# Swapping side chains on a minibinder against a CdiI domain protein

The starting design is a helical minibinder of 74 residues. Its target is a CdiI immunity protein domain-containing protein from Alphaproteobacteria, and the sequence used may be just one domain of it.

Target sequence: MSDRYTDTPFLRFVDAYVLRAIGHLDTATAAYCDAMVPQLRQSFATAEGGWVEIVERQMKFPPELPGQIRKIWEDGKARFAEGHGEAPDPVQFAMIFVDRNFGRN

Starting design: SEEEEDAGLSPDERKVAKAFRKFRKRMKKLAKFVKEHPEKATLAQVRMALNFVRSRGSDPKLEKFLEKLLKKLQ

Computed backbone of the complex, before any changes:
């Protein structure tokens, strides 16, 4: 995983946004995102907002999007558990979800 | 096409895919603008384009170009 976030700080916030929406943003990543707010504000020329609000503004995400992401995760989790007998990895879900929708592959 | 991208998606999946697709289209247009008219690009536009191109990871030449441009504007 050494190269995913190298020189790609915005990708980390998009991944974190999805993880937060599905209830699986870990404490260390949340703390990193909060600590980076001053740099995000400077980078995107905005005086207001936490990192979630800045991501939403830059992406022009509608306010209901986190709920839609959460429903996708919950529905997929049930199907995965039925097929595999175990819960899916939420970090892997978030990365695949972001890669697919960001057009990385 | 949008129909091909959305095939087999639930209503919620379609809404998320649509939001990301709109973002991708805007960022592709922005990156093209910055590449073709770097003298007209603002610092914010270059930062946004660079963040997008880095996040995609598919165009190292454009990435390097944008990095040099950002350094010049800062």
């Amino acid at each position: 995983m050494s190269d995913r976030y190298t020189d790609t700080p915005f990708l980390r916030f998009v991944d974190a946004y999805v993880l937060r929406a599905i209830g699986h943003l870990d404490t260390a990543t949340a703390a990193y995102c909060d600590a980076m707010v001053p740099q995000l504000r400077q980078s995107f020329a905005t005086a207001e907002g936490g990192w979630v609000e800045i991501v939403e503004r830059q992406m022009k995400f509608p306010p209901e999007l986190p709920g839609q992401i959460r429903k996708i995760w919950e529905d997929g989790k049930a199907r995965f558990a039925e097929g595999h007998g175990e819960a899916p990895d939420p970090v892997q879900f978030a990365m695949i979800f972001v890669d697919r929708n960001f057009g990385r592959n | 096409s949008e129909e091909e991208e959305d095939a087999g998606l639930s209503p919620d999946e379609r809404k998320v895919a649509k939001a990301f697709r709109k973002f991708r289209k805007r960022m592709k247009k922005l990156a093209k603008f910055v590449k073709e008219h770097p003298e007209k690009a603002t610092l914010a536009q270059v930062r946004m384009a660079l963040n997008f191109v880095r996040s995609r990871g598919s165009d190292p030449k454009l990435e390097k170009f944008l990095e040099k441009l950002l350094k010049k504007l800062q």

All structures and outcomes here are computed predictions, plausible but untested by experiment.

The binder meets the target with helices 2 and 3. Along helix 2, its Val16, Ala19, Phe20 and Phe23 cover a hydrophobic stretch formed by target Met59, Phe61, Leu65, Ile72, Phe97 and Phe102. Helix 3 runs from target Ser43 and Phe44, past Phe10 and Asp7, to the loop holding Gly103 and Arg104. Each round makes one or more swaps in the current lead, the best binder so far, and is judged against it.

## Round 1: p.Phe20Met/p.Arg24Ile

With p.Phe20Met/p.Arg24Ile in helix 2, predicted affinity falls sharply. In the current lead, Phe20 sits among target Met59, Phe61, Asn101 and Phe102, while binder Arg24 lies against target Phe102 and hydrogen-bonds to the backbone of Asn101. The variant cannot be placed reliably on the target. Methionine gives up the flat ring and isoleucine the side-chain hydrogen bond, so either loss could be responsible. Neither swap is kept.

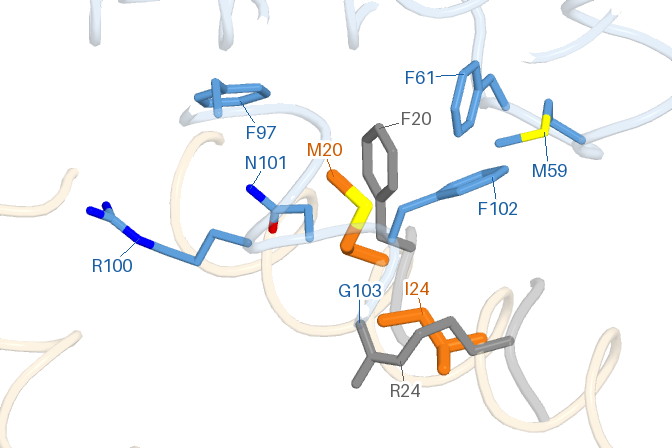
The p.Phe20Met/p.Arg24Ile variant is laid onto the earlier pose, with old side chains gray, new ones orange and target residues, including Met59, Phe61, Asn101 and Phe102, blue. Throughout, dashed lines are the polar contacts of just the one model drawn; the text follows the consensus of the predictions, so the two can differ.

## Round 2: p.Ala17Glu/p.Phe20Asp/p.Arg24Glu

The combination p.Ala17Glu/p.Phe20Asp/p.Arg24Glu ranks far lower and is dropped. Binder Ala17 only grazes target Asn101, but the other two swaps again remove the ring and the arginine beside target Phe102. No trustworthy bound arrangement emerges. Burying a charged aspartate against target Met59 and Phe61 is probably costly, although its share cannot be separated from that of the glutamates.

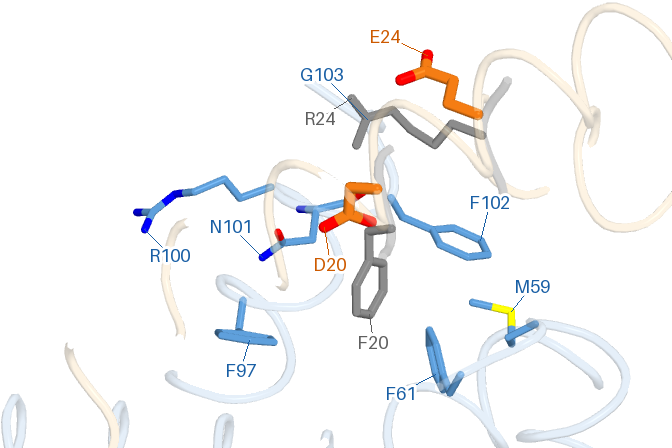
The p.Phe20Asp/p.Arg24Glu swaps are overlaid on the earlier pose near target Met59, Phe61, Asn101 and Phe102.

## Round 3: p.Arg24Gly/p.Arg26His/p.Arg54Gln

Predicted affinity falls with p.Arg24Gly/p.Arg26His/p.Arg54Gln. These binder arginines hydrogen-bond to the target backbone at Asn101, Met59 and Asp7, respectively. Shorter replacements may not reach as far, and glycine may loosen helix 2, but the variant's placement is too uncertain to tell. The starting design remains the current lead.

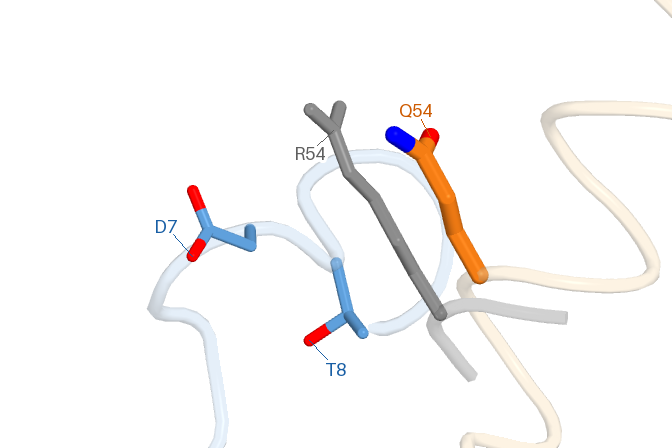
The p.Arg54Gln swap is shown with target Asp7 and Thr8.

## Round 4: p.Arg54Lys

On its own, p.Arg54Lys leaves the ranking about level. The helix 3 arginine rests on target Asp7 and Thr8 and bonds to the Asp7 backbone, whereas lysine simply rests on Asp7. Elsewhere, binder Phe23 picks up target Gln58. The arginine's hydrogen bond appears dispensable, at least when a long, positive side chain remains. The swap is not carried forward.

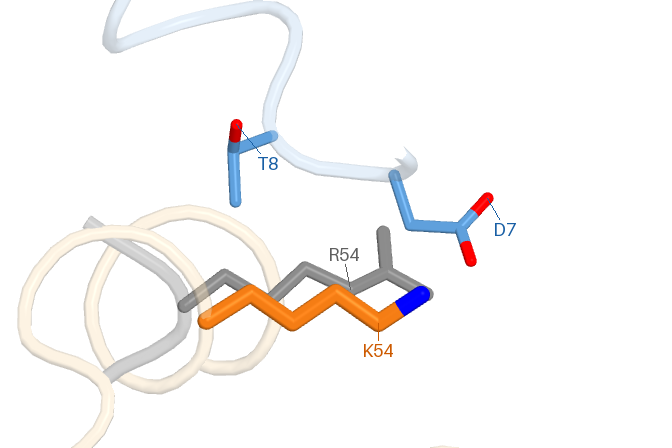
Target Asp7 and Thr8 appear beside p.Arg54Lys.

## Round 5: p.Glu3Ala

Predicted affinity holds roughly steady with p.Glu3Ala. Neither glutamate nor alanine makes lasting contact with the target from this helix 1 position, which likely explains the indifference. The binder keeps Glu3.

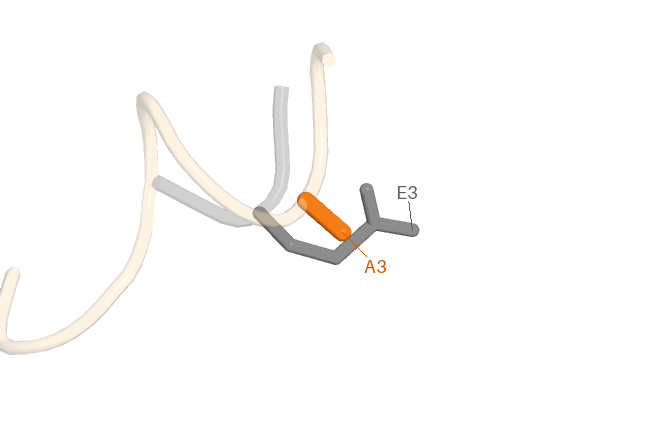
The p.Glu3Ala swap is shown with no target residue near enough to draw.

## Round 6: p.Phe23Tyr

The p.Phe23Tyr variant ranks higher and becomes the current lead. Phenylalanine at this helix 2 position touches target Met59 and Phe102. Tyrosine keeps both and adds target Gln58, while binder Phe20 loses touch with target Phe102.

A ring with a polar tip may suit the border between hydrophobic side chains and a glutamine. No hydrogen bond is seen for the hydroxyl, however, and phenylalanine reaches Gln58 in round 4 without an overall gain, so the contacts are an incomplete explanation.

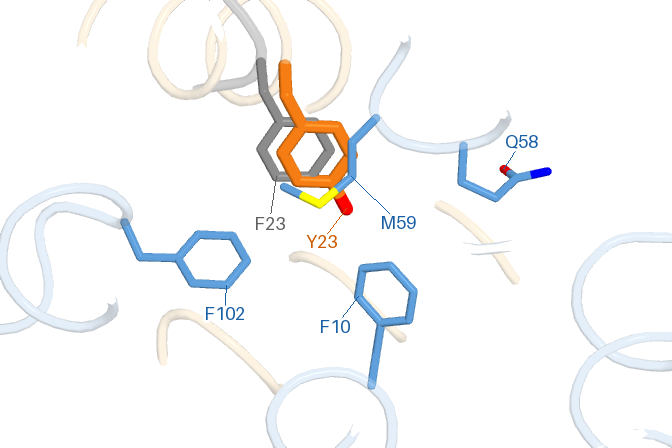
Target Phe10, Gln58, Met59 and Phe102 surround p.Phe23Tyr.

## Round 7: p.Met48Lys

Predicted affinity rises with p.Met48Lys, which joins Tyr23 in the current lead. Both the old and new side chains lie against target Phe44 from helix 3, and binder Phe20 regains target Phe102. Lysine's carbon chain can cover an aromatic ring while its charged end stays in water, which might suit a partly exposed site. No new partner for the lysine accounts for the gain.

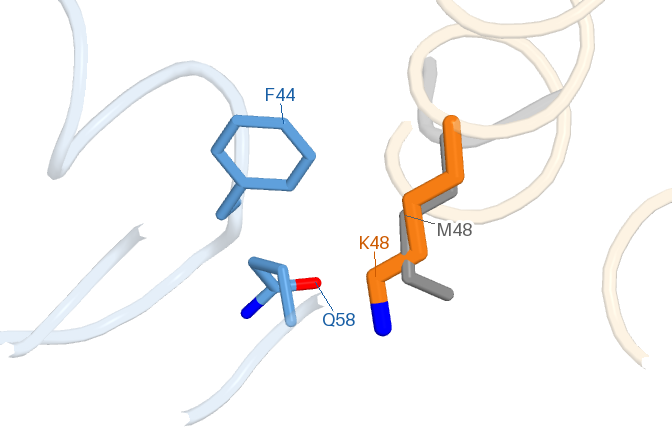
The p.Met48Lys swap is drawn with target Phe44 and Gln58.

## Round 8: p.Ser55Phe

After p.Ser55Phe, the design ranks much lower. Binder Ser55, in helix 3, touches target Phe102 and uses its own backbone to hydrogen-bond with target Arg104. Phenylalanine preserves these interactions and adds packing against target Leu11 and Arg104. More contact is therefore no guarantee of a better design, and the ring may be crowding a space suited to a small residue. Serine stays.

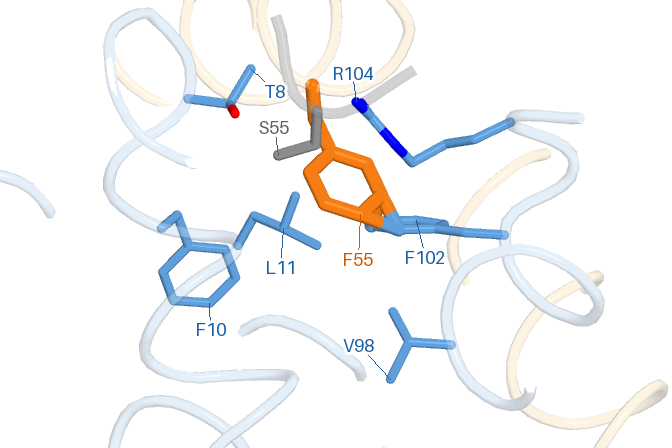
The p.Ser55Phe swap sits among target Phe10, Leu11, Phe102 and Arg104.

## Round 9: p.Arg56Ser

The ranking hardly moves with p.Arg56Ser. In the current lead, Arg56 of helix 3 hydrogen-bonds to the backbone of target Phe102, while serine merely brushes target Arg104. That bond seems to add little, perhaps because water can satisfy the same groups. The swap is set aside.

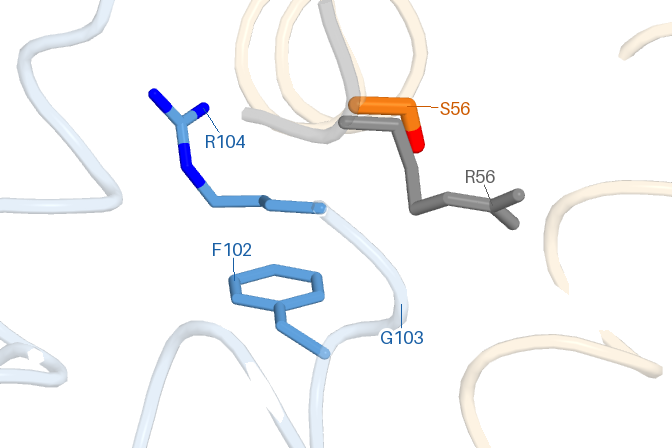
Target Phe102, Gly103 and Arg104 are shown around p.Arg56Ser.

## Round 10: p.Tyr23Phe

Predicted affinity falls on the reversal p.Tyr23Phe. Phenylalanine retains tyrosine's contacts with target Gln58, Met59 and Phe102 and even adds Phe10, while binder Arg56 gains target Gly103. The contacts do not explain the decline. The residues differ only by a hydroxyl, which may improve solvation or settle the ring's position. Tyr23 is retained.

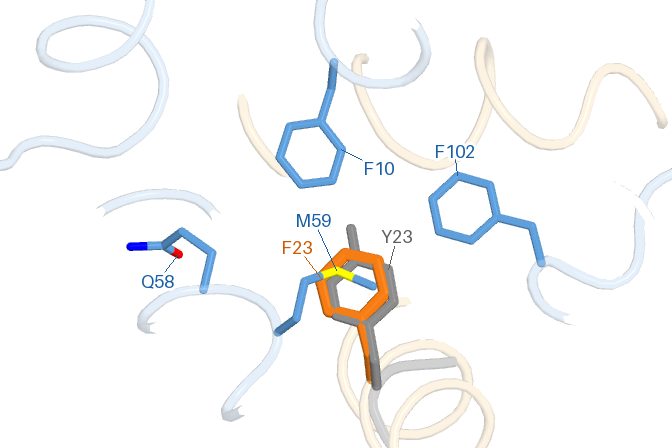
The p.Tyr23Phe swap is seen against target Phe10, Gln58, Met59 and Phe102.

## Round 11: p.Lys15Met/p.Val16Phe/p.Ser55Leu

Together, p.Lys15Met/p.Val16Phe/p.Ser55Leu rank far lower, and none is kept. In the current lead, Lys15 lies along target Gln68, and binder Val16 nestles among target Leu65, Ile69, Ile72 and Phe97. The variant has no dependable docked structure. Phenylalanine may overfill the valine's site, and leucine at binder position 55 may repeat the crowding suspected in round 8, but the effects are not isolated.

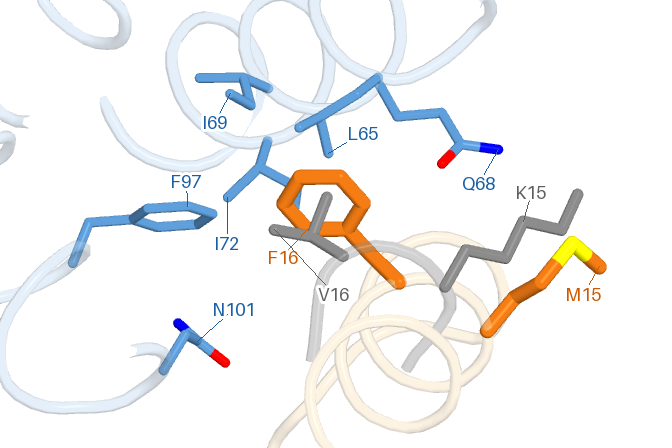
The p.Lys15Met/p.Val16Phe swaps appear with target Leu65, Gln68, Ile69, Ile72 and Phe97.

## Round 12: p.Phe20His

The single swap p.Phe20His brings a steep fall in predicted affinity. Binder Phe20 now contacts target Val14, Met59, Phe61, Asn101 and Phe102, and with histidine the binding geometry becomes uncertain. Histidine is aromatic too, but it is smaller, and its nitrogens need polar partners that this largely hydrophobic pocket probably cannot supply. This round isolates position 20 as sensitive, and Phe20 stays.

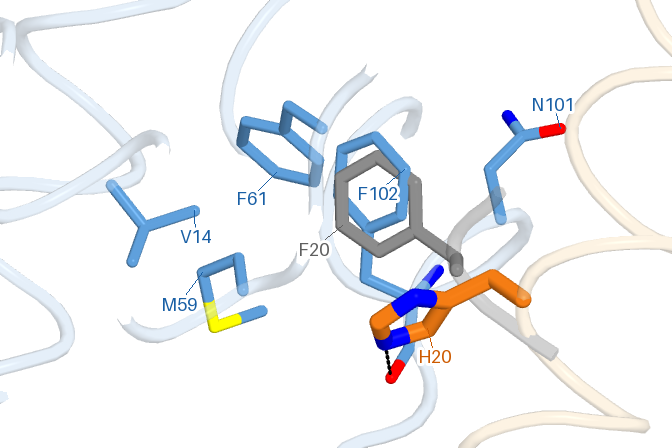
Target Val14, Met59, Phe61, Asn101 and Phe102 frame p.Phe20His.

## Round 13: p.Ser55Ala/p.Ser58Asn

With p.Ser55Ala/p.Ser58Asn the design ranks higher, and both swaps enter the current lead. Alanine keeps serine's contact with target Phe102 and the backbone hydrogen bond to target Arg104, which needs no hydroxyl. In the following binder loop, Ser58 has no stable partner, whereas asparagine lightly meets target Gly103 and Asn105. Binder Phe52 also comes against target Phe102.

Alanine favors helices and is easier to bury than serine, which offers a plausible reason, though either swap could supply the gain.

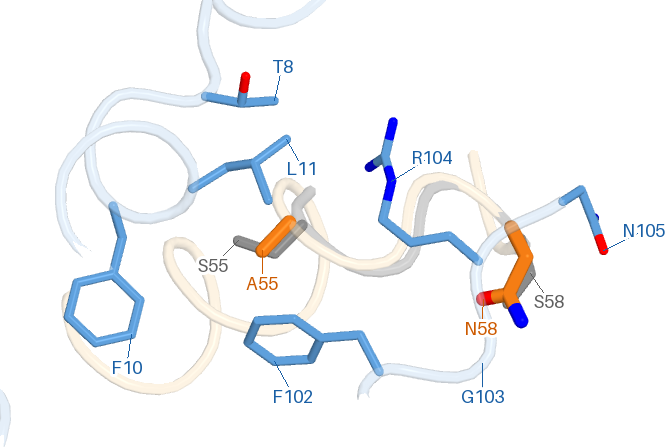
The p.Ser55Ala/p.Ser58Asn pair is shown near target Leu11, Phe102, Gly103, Arg104 and Asn105.

## Round 14: p.Ala19Trp/p.Arg47His/p.Asn58Thr

Predicted affinity falls a long way with p.Ala19Trp/p.Arg47His/p.Asn58Thr. Binder Ala19 fits against target Phe61 and Leu65, but tryptophan meets Pro62 instead. Histidine loses the arginine's hydrogen bond to the backbone of target Gln42 while touching Ser43 and Phe44. Threonine makes no persistent contact.

Along helix 2, binder Lys15, Val16 and Phe20 lose target Gln68, Ile69 and Val14, respectively. Binder Asp12 gains a salt bridge to target Lys71 but also nears the like-charged Asp75. The pattern suggests that tryptophan wedges the helix out of place, although the other swaps may contribute. All three are discarded.

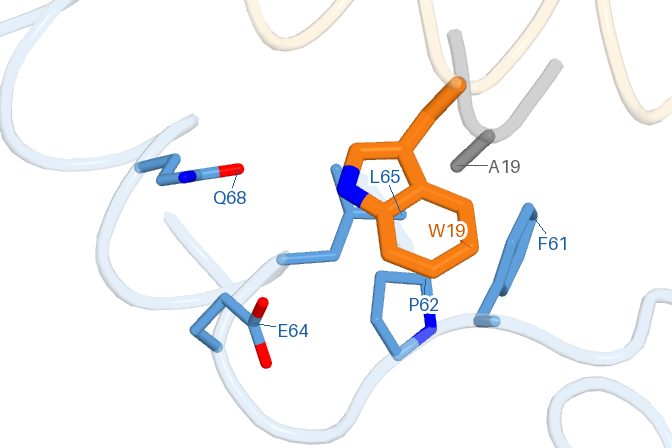
The p.Ala19Trp swap is drawn beside target Phe61, Pro62 and Leu65.

## Round 15: p.Lys28Ala

The p.Lys28Ala variant ranks about the same as the current lead. Although this position belongs to helix 2, neither residue steadily engages the target, so the lost charge probably matters little to the interface. The binder keeps Lys28.

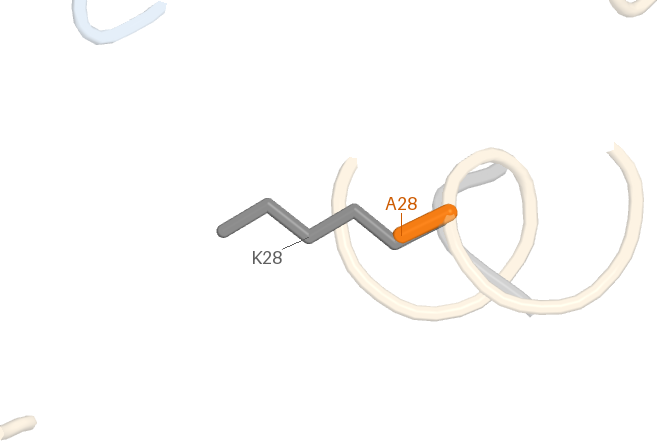
The p.Lys28Ala swap has no target residue within drawing range.

## Round 16: p.Ala44Val/p.Asn51Leu/p.Arg54Lys

Under p.Ala44Val/p.Asn51Leu/p.Arg54Lys, all in helix 3, predicted affinity rises, and the trio is carried forward. Valine settles on target Ala45, which alanine only skims. Leucine gives up asparagine's hydrogen bond to target Ser43 but keeps Phe10 and adds Phe44. Lysine trades arginine's backbone bond to target Asp7 and its Thr8 contact for a salt bridge with Asp7.

Binder Ala55 also gains target Leu11, while binder Glu63 and Glu67 approach target Asp7, a possible repulsion. Since p.Arg54Lys alone is neutral in round 4, better hydrophobic coverage is an attractive explanation. That lysine lacks the salt bridge and sits in an earlier design, however, so credit stays with the group.

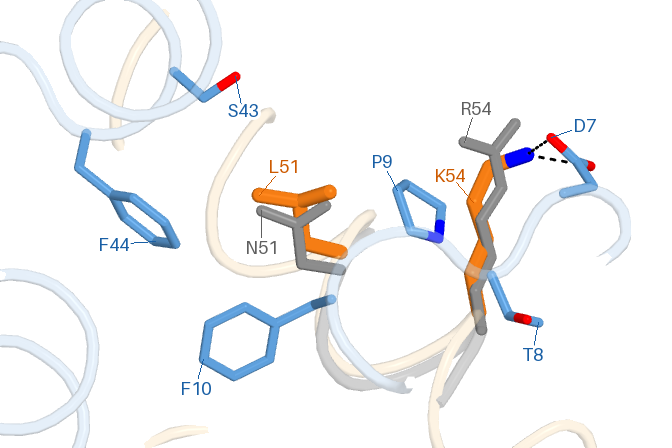
The p.Asn51Leu/p.Arg54Lys swaps are shown with target Asp7, Phe10, Ser43 and Phe44.

## Round 17: p.Tyr23Phe

Applied to the new current lead, p.Tyr23Phe ranks lower. Phenylalanine again adds target Phe10 to Gln58, Met59 and Phe102. Binder Phe20, Ala55 and Arg56 gain target Phe102, Phe10 and Gly103, respectively, while binder Leu51 loses target Phe10. That loss cannot explain round 10, which has no Leu51, so the missing hydroxyl remains the common factor. Tyrosine stays.

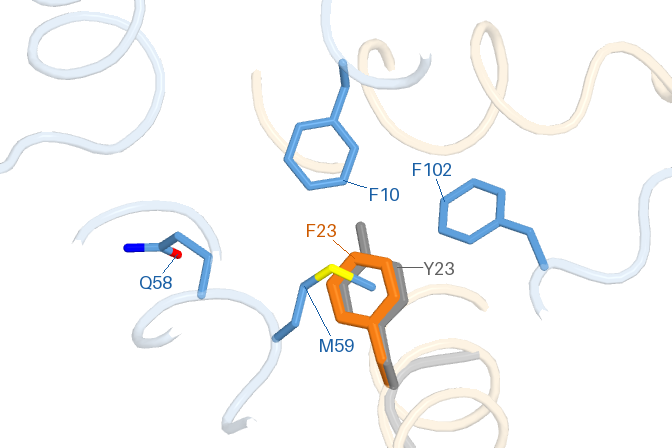
Target Phe10, Gln58, Met59 and Phe102 are drawn around p.Tyr23Phe.

## The final design

The best design is the one from round 16, which ranks far higher than the start and has a confidently predicted interface. It carries p.Phe23Tyr/p.Ala44Val/p.Met48Lys/p.Asn51Leu/p.Arg54Lys/p.Ser55Ala/p.Ser58Asn.

Final sequence: SEEEEDAGLSPDERKVAKAFRKYRKRMKKLAKFVKEHPEKATLVQVRKALLFVKARGNDPKLEKFLEKLLKKLQ

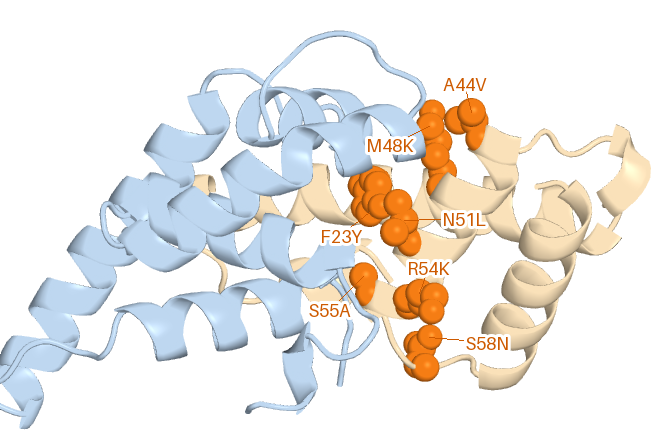
The whole final complex shows the target in pale blue and the binder in pale orange, with side chains that differ from the start as orange spheres.

## What this target wants from a binder

On binder helix 2, the predictions favor a closely fitted hydrophobic face. Phe20 fills the pocket around target Val14, Met59 and Phe61, and tyrosine is consistently preferred to phenylalanine at binder position 23. Compact Val16 and Ala19 appear to suit the surface around target Leu65, and binder Arg24 and Arg26 reach the target backbone, though the evidence for these four comes only from combined swaps.

On helix 3, the predictions favor Lys48 against target Phe44 and a small residue at position 55 beside target Phe102. Binder Ala55 is favored jointly with Asn58 in the next loop. Binder Val44, Leu51 and Lys54 are favored as a set, placing aliphatic side chains on target Ala45, Phe10 and Phe44 and a positive charge by Asp7. The swaps tried at binder positions 3, 28 and 56 make little difference.

The predictions argue against polar or charged residues at binder position 20 and against bulk at 55, and more tentatively against large rings at 16 and 19 or removing several backbone-binding arginines at once. They favor side chains matched to each site in size and polarity over those that simply touch more of the target.